# Designing a minibinder for a phage head-tail connector protein

The binder covers a mostly helical surface of a gp6-like phage head-tail connector protein from Bacillus. Leucines and isoleucines form a hydrophobic patch, bordered by aspartates and serines, with a lysine and a tyrosine toward one end.

Target sequence: MLEEVKRYLRIDGDEEDQDIESFINTAKQDLIDAGVNENRLVTDLGKTAIKIIVGSLYDGEESKLSKTLLNIITKLKYCGEAP

Starting binder, 94 residues: SKMMILLFLIKLASIIVDIQELRKEGGSEKKINEKEKLLKERKAEMVATLSKSDLKIVEELMKEVLEELRKYGVDVSEIEEFFKDLREDIEAAN

Folding the sequences together gives this model.
């Protein structure tokens, strides 16, 4: 997961790996607390949600992806696997 | 941030849905009380974190959460009432 997130955020090098892992763990817990089943976090849709949350934590900027994240979380909660 | 507010709202809504399901299934009163305590604690955390200046964003995201949950057949009536009270608490705290 770490390397996928680094690729998503265009991060080179390993200096921030421990911080990024901490952000990944935080994002997973946020999704679990929101009612997403833990076994959905390894799916492509679940990984996308993690990347969006980590991106917000890493850059500290207001995310334009808030509606996208909402749609993904509700799909993870209430839909089976997406087509 | 907008993402933090969204995550707060979704977590609160999730607790309310859990309580609805426990009451519908005749779940133990102990479990319901634990969930109600958690709901109150998370509400208080959000009120303490946010200010009156966040209300426009909070209201926008509340509407979006309710709309999205309705699409999946969730009965949002209790969530909507809770969100109204939450908005009032954020406004009053500042």
């Amino acid at each position: 997961m770490l390397e996928e997130v680094k690729r998503y955020l265009r991060i080179d090098g390993d200096e921030e790996d421990q911080d990024i892992e901490s952000f990944i763990n935080t994002a997973k817990q946020d999704l679990i607390d929101a009612g997403v089943n833990e076994n959905r976090l390894v799916t492509d849709l679940g990984k996308t949600a993690i990347k969006i949350i980590v991106g917000s934590l890493y850059d500290g900027e207001e995310s334009k992806l808030s509606k996208t994240l909402l749609n993904i979380i509700t799909k993870l909660k209430y839909c089976g696997e997406a087509p | 941030s907008k993402m933090m507010i969204l995550l707060f709202l979704i977590k609160l809504a999730s607790i309310i849905v859990d309580i609805q399901e426990l009451r519908k299934e005749g779940g133990s009163e102990k479990k319901i009380n634990e969930k109600e305590k958690l709901l109150k604690e998370r509400k208080a955390e959000m009120v303490a974190t946010l200010s009156k200046s966040d209300l426009k964003i909070v209201e926008e995201l509340m509407k979006e959460v309710l709309e999205e949950l309705r699409k999946y057949g969730v009965d949002v009536s209790e969530i909507e009432e809770f969100f109204k009270d939450l908005r009032e608490d954020i406004e009053a705290a500042n």

All structures and outcomes here are model predictions, and experiments could show otherwise. Each variant mutates the best binder so far, called the parent, which stays in place unless beaten.

1. In simulations of the complex, Lys11→Arg + Val74→Ser is predicted to bind less favorably than the parent. On helix 1, the salt bridge from position 11 moves from target Asp30 to Asp33, and binder Arg42 loses its own bridge to Asp33, perhaps through competition. In the loop, serine gives up valine's packing on target Tyr78.

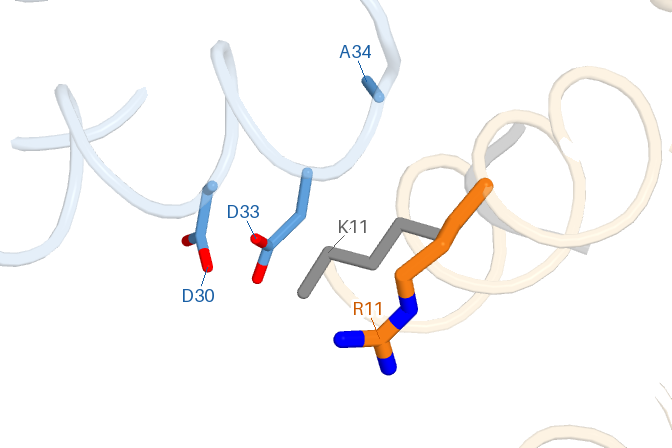
Lys11→Arg near target Asp30, Asp33 and Ala34, with the old side chain gray, the new one orange and target residues blue. Only one of the repeated predictions is pictured each time, with dashes for its possible hydrogen bonds; the text counts only contacts that most of the models share.

2. Taken as a pair, Leu6→Trp + Ser14→Tyr is predicted to bind far less tightly than the parent. On helix 1, Leu6 rests on target Ser66, Leu69 and Leu70, while Ser14 hydrogen-bonds to target Lys77 and the Ala34 backbone. The variant cannot be placed reliably, possibly because the rings need too much room.

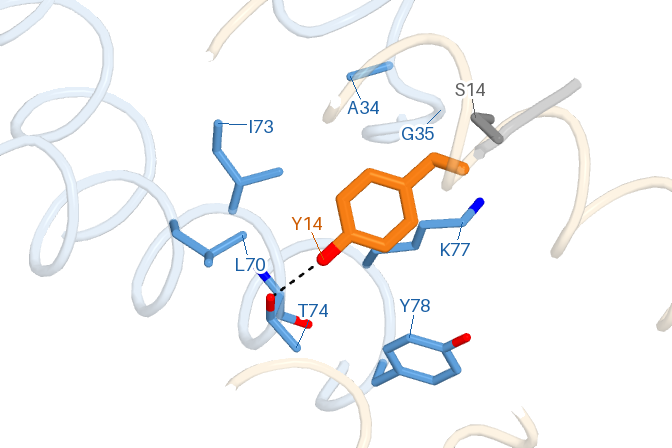
Ser14→Tyr amid target Ala34, Gly35, Lys77 and Tyr78.

3. Predicted affinity after Leu7→Ser + Glu64→Gln stands far below the parent's. Leu7 lies against target Asp30 and Ile53, whereas Glu64, on helix 3, only grazes the target. No trustworthy binding geometry emerges, so the lost leucine is a suspect without direct evidence.

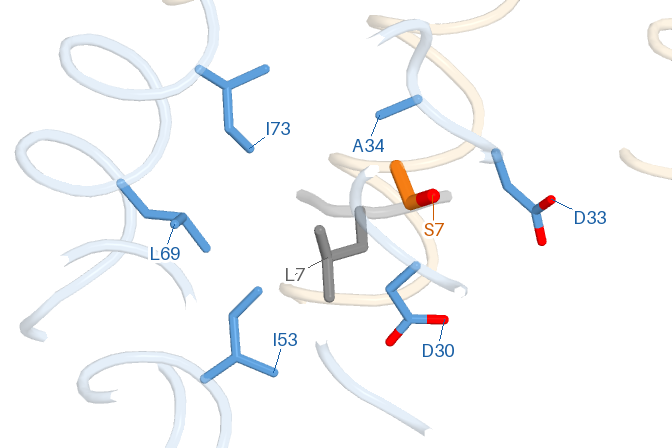
Leu7→Ser near target Asp30, Ile53 and Leu69.

4. Here Leu7→Pro + Ile57→Lys sharply lowers computed binding. Proline keeps target Asp30 but loses Ile53, and may distort helix 1: binder Met3 leaves target Ser56 and Leu69. Lys57 reaches target Glu62 from helix 3, but replaces an isoleucine that may support the fold.

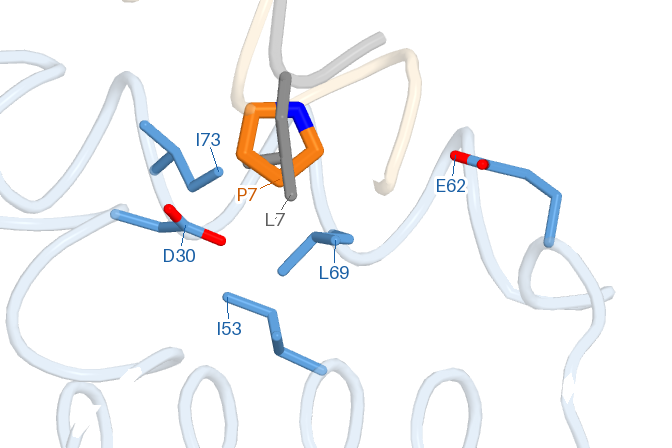
Leu7→Pro near target Asp30, Ile53 and Leu69.

5. With Glu64→Gly + Glu68→Lys, the modelled interaction is severely undermined. Lys68 still packs on target Leu70, Asn71 and Thr74, but its hydrogen bond shifts from Thr74 to Asn71, and binder Ser14 loses its bond to target Ala34. These changes seem small for such a drop; glycine may also loosen helix 3.

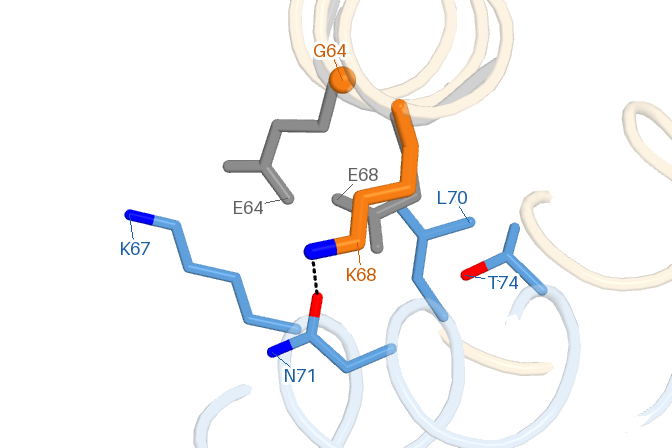
Glu68→Lys and Glu64→Gly beside target Lys67, Leu70, Asn71 and Thr74.

6. In simulations, Val17→Ala + Tyr72→Gln is expected to bind less favorably than the parent. On helix 3, the Tyr72 ring spans target Thr74, Tyr78 and Cys79, of which glutamine keeps only Tyr78. Alanine also loses Val17's light touch on that tyrosine, so thinner coverage probably contributes.

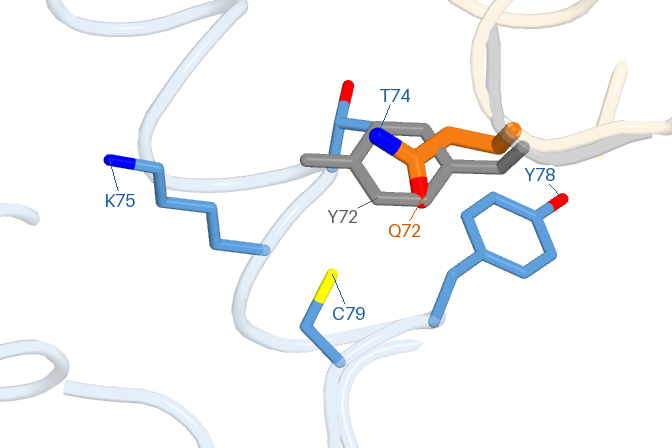
Tyr72→Gln facing target Thr74, Lys75, Tyr78 and Cys79.

7. Taken together, Ile10→Leu + Met46→Thr is expected to bind more tightly than the parent. Leu10 keeps target Leu70 and Ile73 but releases Ala34, which binder Lys11 picks up. Position 46, on helix 2, has no lasting target contact either way. The contacts do not explain the gain, though leucine generally suits helices better than isoleucine. Both mutations carry forward.

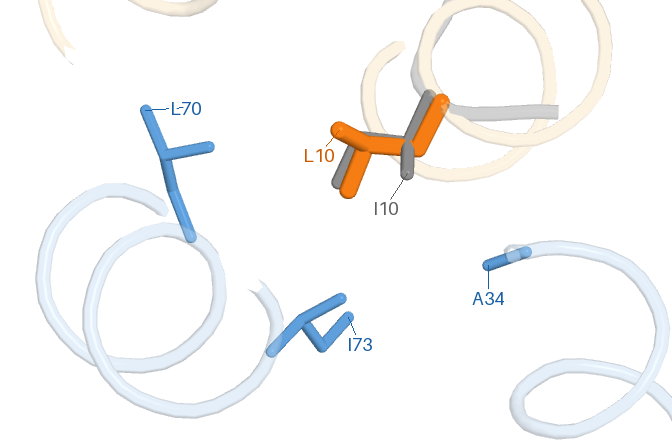
Ile10→Leu among target Ala34, Leu70 and Ile73.

8. Computed affinity after Lys2→Tyr + Met3→Arg falls below the parent's. Early in helix 1, Met3 nestles among target Ile52, Ser56, Leu65, Ser66 and Leu69. Arginine moves toward Ile53 and Leu57 and hydrogen-bonds to Ser56, probably a poor trade for that hydrophobic fit. Tyr2 keeps target Ser66 but loses Ser63.

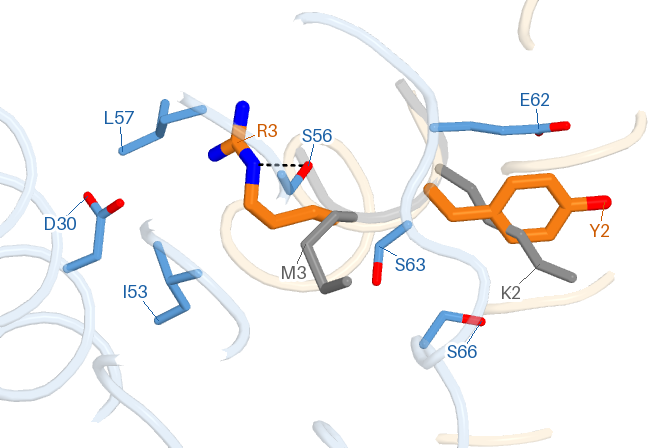
Met3→Arg and Lys2→Tyr near target Ile53, Ser56, Leu57 and Ser66.

9. Here Ser1→Val + Leu6→Val greatly lowers predicted binding. Val1, at the chain's tip, merely brushes target Glu62. Val6 keeps target Leu70 but loses Ser66 and Leu69, suggesting that it is too short to cover the patch.

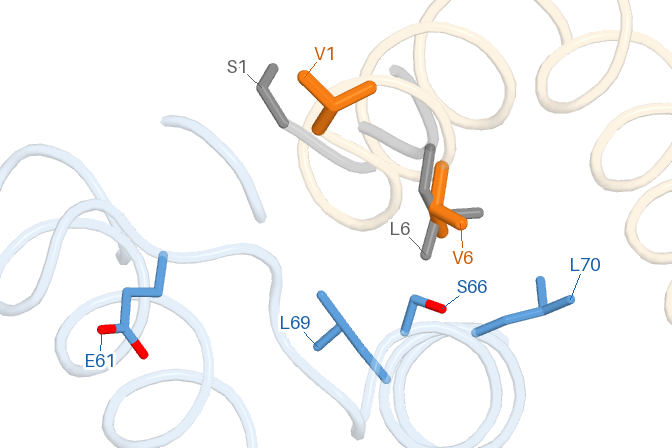
Leu6→Val and Ser1→Val with target Glu61, Ser66, Leu69 and Leu70.

10. With Met3→Tyr + Glu68→Tyr, the computed interaction is badly weakened. Tyr3 hydrogen-bonds to target Asp30 and keeps Leu69, but leaves most of methionine's other partners. Binder Leu6 and Leu7 lose packing too, as though the rigid ring unsettles helix 1. Tyr68 retains glutamate's packing without its hydrogen bond to target Thr74.

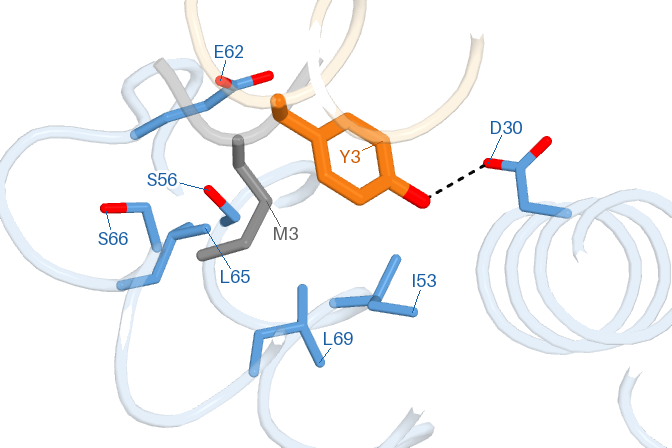
Met3→Tyr near target Asp30, Ile53, Ser56 and Leu69.

11. In the simulated complex, Ser1→Lys + Leu69→Val is predicted to bind less favorably than the parent. Lys1 gains a backbone hydrogen bond to target Glu62, and binder Val69 still meets target Tyr78 from helix 3. Binder Glu68 loses its bond to target Thr74, but Ser14 gains bonds, leaving the decline largely unexplained.

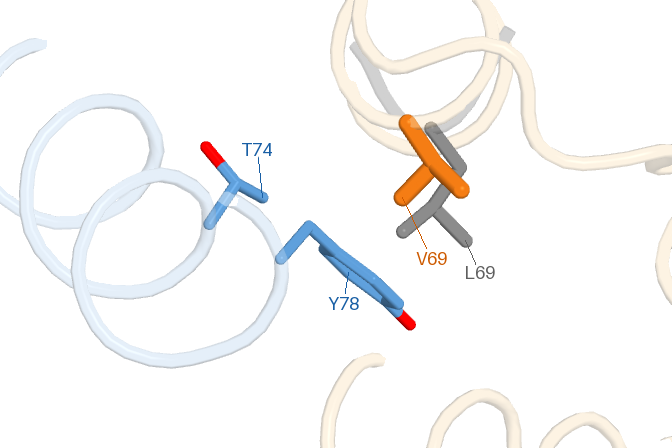
Leu69→Val beside target Thr74 and Tyr78.

12. As a pair, Glu36→Lys + Glu41→Met is predicted to bind about as tightly as the parent. Both positions lie on helix 2 and stay clear of the target before and after, which probably explains the indifference. Neither mutation is kept.

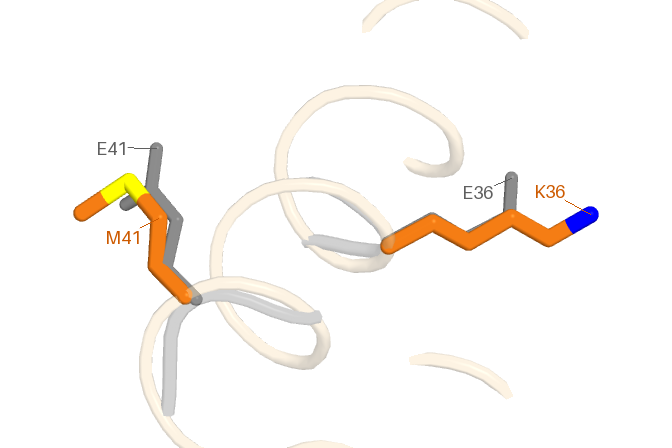
Glu36→Lys and Glu41→Met, with no target residue close enough to draw.

13. Modelled affinity after Leu10→Thr + Lys11→Leu stands far below the parent's. Small, polar threonine keeps target Ile73 but loses Leu70, and uncharged leucine cannot preserve the salt bridge to target Asp30. New bridges from binder Arg42 to target Asp30 and binder Asp18 to target Lys77 apparently fail to compensate.

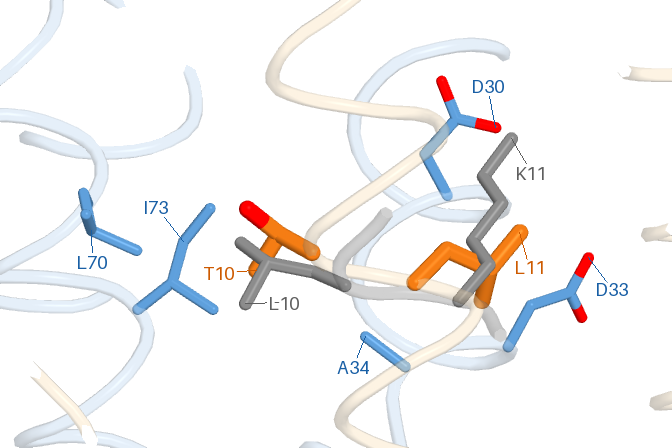
Lys11→Leu and Leu10→Thr facing target Asp30, Asp33, Leu70 and Ile73.

14. Here Met3→Thr + Val74→Phe lowers predicted binding. Threonine touches only target Ile53 and Ser56, seemingly lacking methionine's reach to Leu65 and Leu69. Phe74 meets target Tyr78 as valine does, without finding new partners, and binder Glu68 loses its bond to target Thr74.

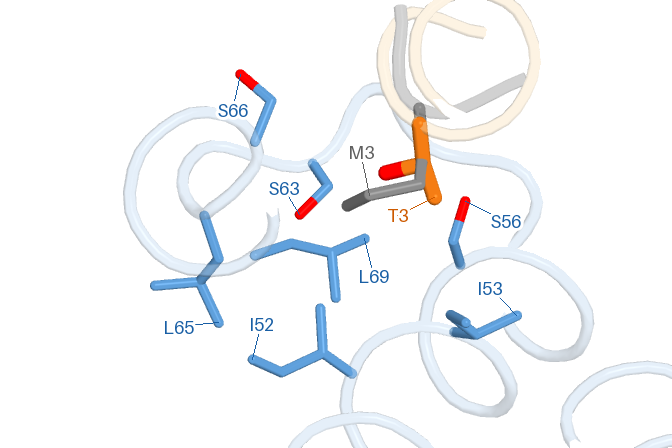
Met3→Thr amid target Ile53, Ser56, Leu65 and Leu69.

15. With Val17→Thr + Ile79→Val, the modelled interaction is reinforced. Threonine resembles valine in shape but carries a hydroxyl, and on helix 1 it turns a glancing touch on target Tyr78 into packing and a hydrogen bond. Nearby, binder Ser14 bonds to the backbone of target Ala34 and Gly35, and binder Asp18 pairs with target Lys77. This network plausibly helps, though position 79, off the interface on helix 4, could contribute. Both mutations carry forward.

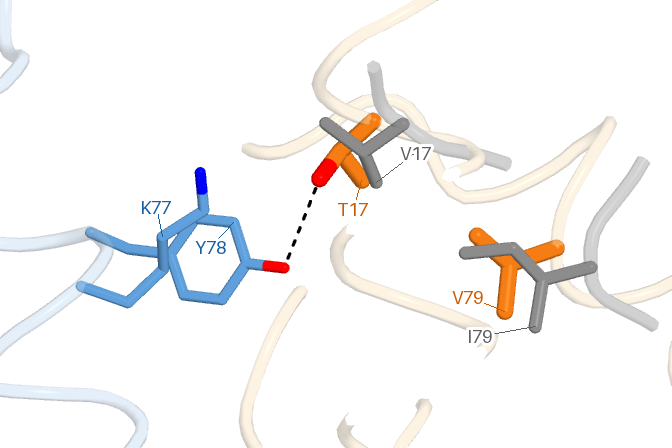
Val17→Thr and Ile79→Val, with target Lys77 and Tyr78.

16. In simulations, Met3→Asp + Asp18→Asn is predicted to bind less favorably than the parent. Asp3 hydrogen-bonds to target Ser56, Ser63 and Ser66, but loses Ile52 and puts a charge beside Leu69. Neutral Asn18 forfeits the salt bridge to target Lys77, and binder Ser14's bonds to the target backbone disappear. The new hydrogen bonds seem insufficient repayment.

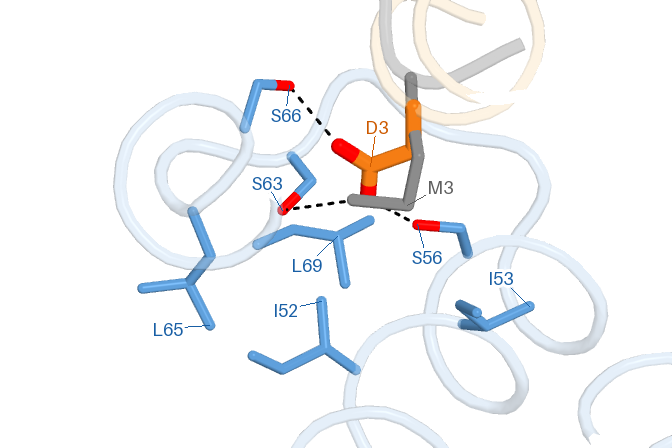
Met3→Asp among target Ser56, Ser63, Ser66 and Leu69.

17. Together, Arg42→Trp + Tyr72→Lys is expected to bind less tightly than the parent. Tryptophan on helix 2 touches target Asp33 but cannot replace arginine's salt bridge. Lys72 hydrogen-bonds to target Thr74, yet loses Tyr78 and brings positive charge near target Lys75. Either change could be costly.

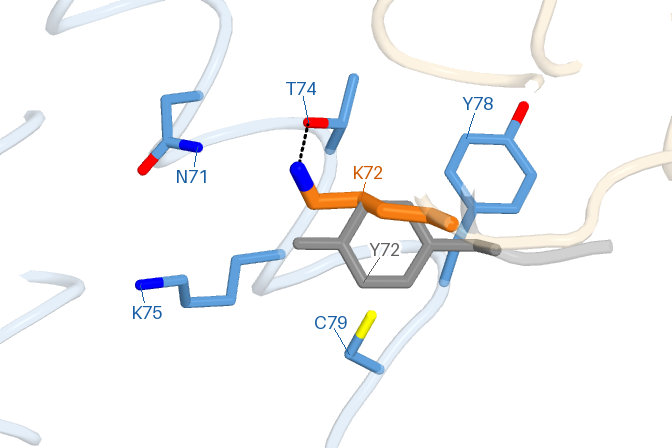
Tyr72→Lys near target Thr74, Lys75, Tyr78 and Cys79.

18. Predicted affinity after Ala13→Val + Val74→Phe stands below the parent's. Position 13, on helix 1, skims target Tyr78 with either side chain. Phe74 again packs only on that tyrosine, while binder Tyr72 loses target Lys75. Crowding is possible, but the contacts offer little explanation.

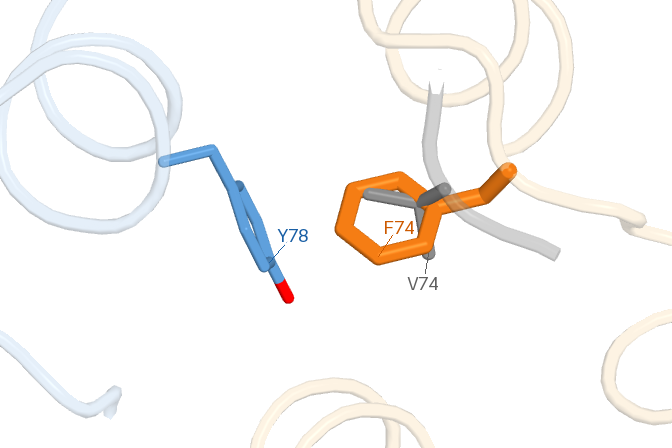
Val74→Phe beside target Tyr78.

The best design overall is variant 15, which carries Ile10→Leu + Val17→Thr + Met46→Thr + Ile79→Val. It outperforms the start in predicted binding, and its interface is modelled with confidence.

Final sequence: SKMMILLFLLKLASIITDIQELRKEGGSEKKINEKEKLLKERKAETVATLSKSDLKIVEELMKEVLEELRKYGVDVSEVEEFFKDLREDIEAAN

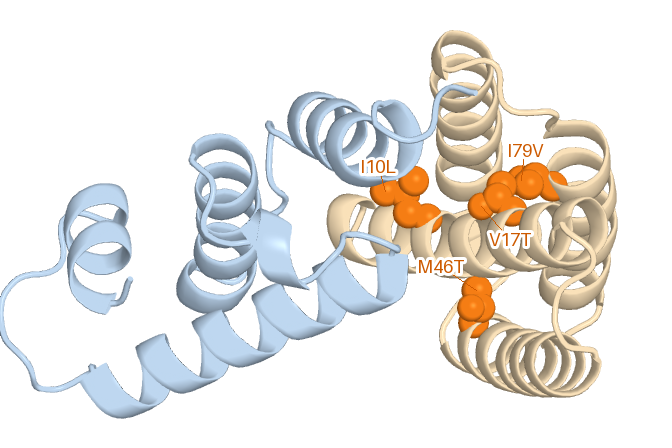
The final complex, with the target pale blue, the binder pale orange and side chains that differ from the start as orange spheres.

Because mutations come in pairs, individual preferences remain inferences. The predictions favor flexible or leucine-sized hydrophobic side chains along binder helix 1: Met3 against target Ile52 and Leu69, Leu6 and Leu10 over target Leu69, Leu70 and Ile73, and Leu7 alongside. Around these, they favor matched charges, with binder Lys11, Arg42 and Asp18 facing target Asp30, Asp33 and Lys77 respectively. Small hydroxyl side chains suit binder positions 14 and 17, bonding to the target's backbone at Ala34 and Gly35 and to its Tyr78. From helix 3 and the following loop, binder Glu68 lies across target Leu70, Asn71 and Thr74, while the binder's Leu69, aromatic Tyr72 and compact Val74 surround target Tyr78.

The predictions argue against shortening the hydrophobic side chains, trading them for polar groups, removing the salt bridges, placing large rings at binder positions 3, 6, 14 or 74, and putting proline or glycine into the contacting helices.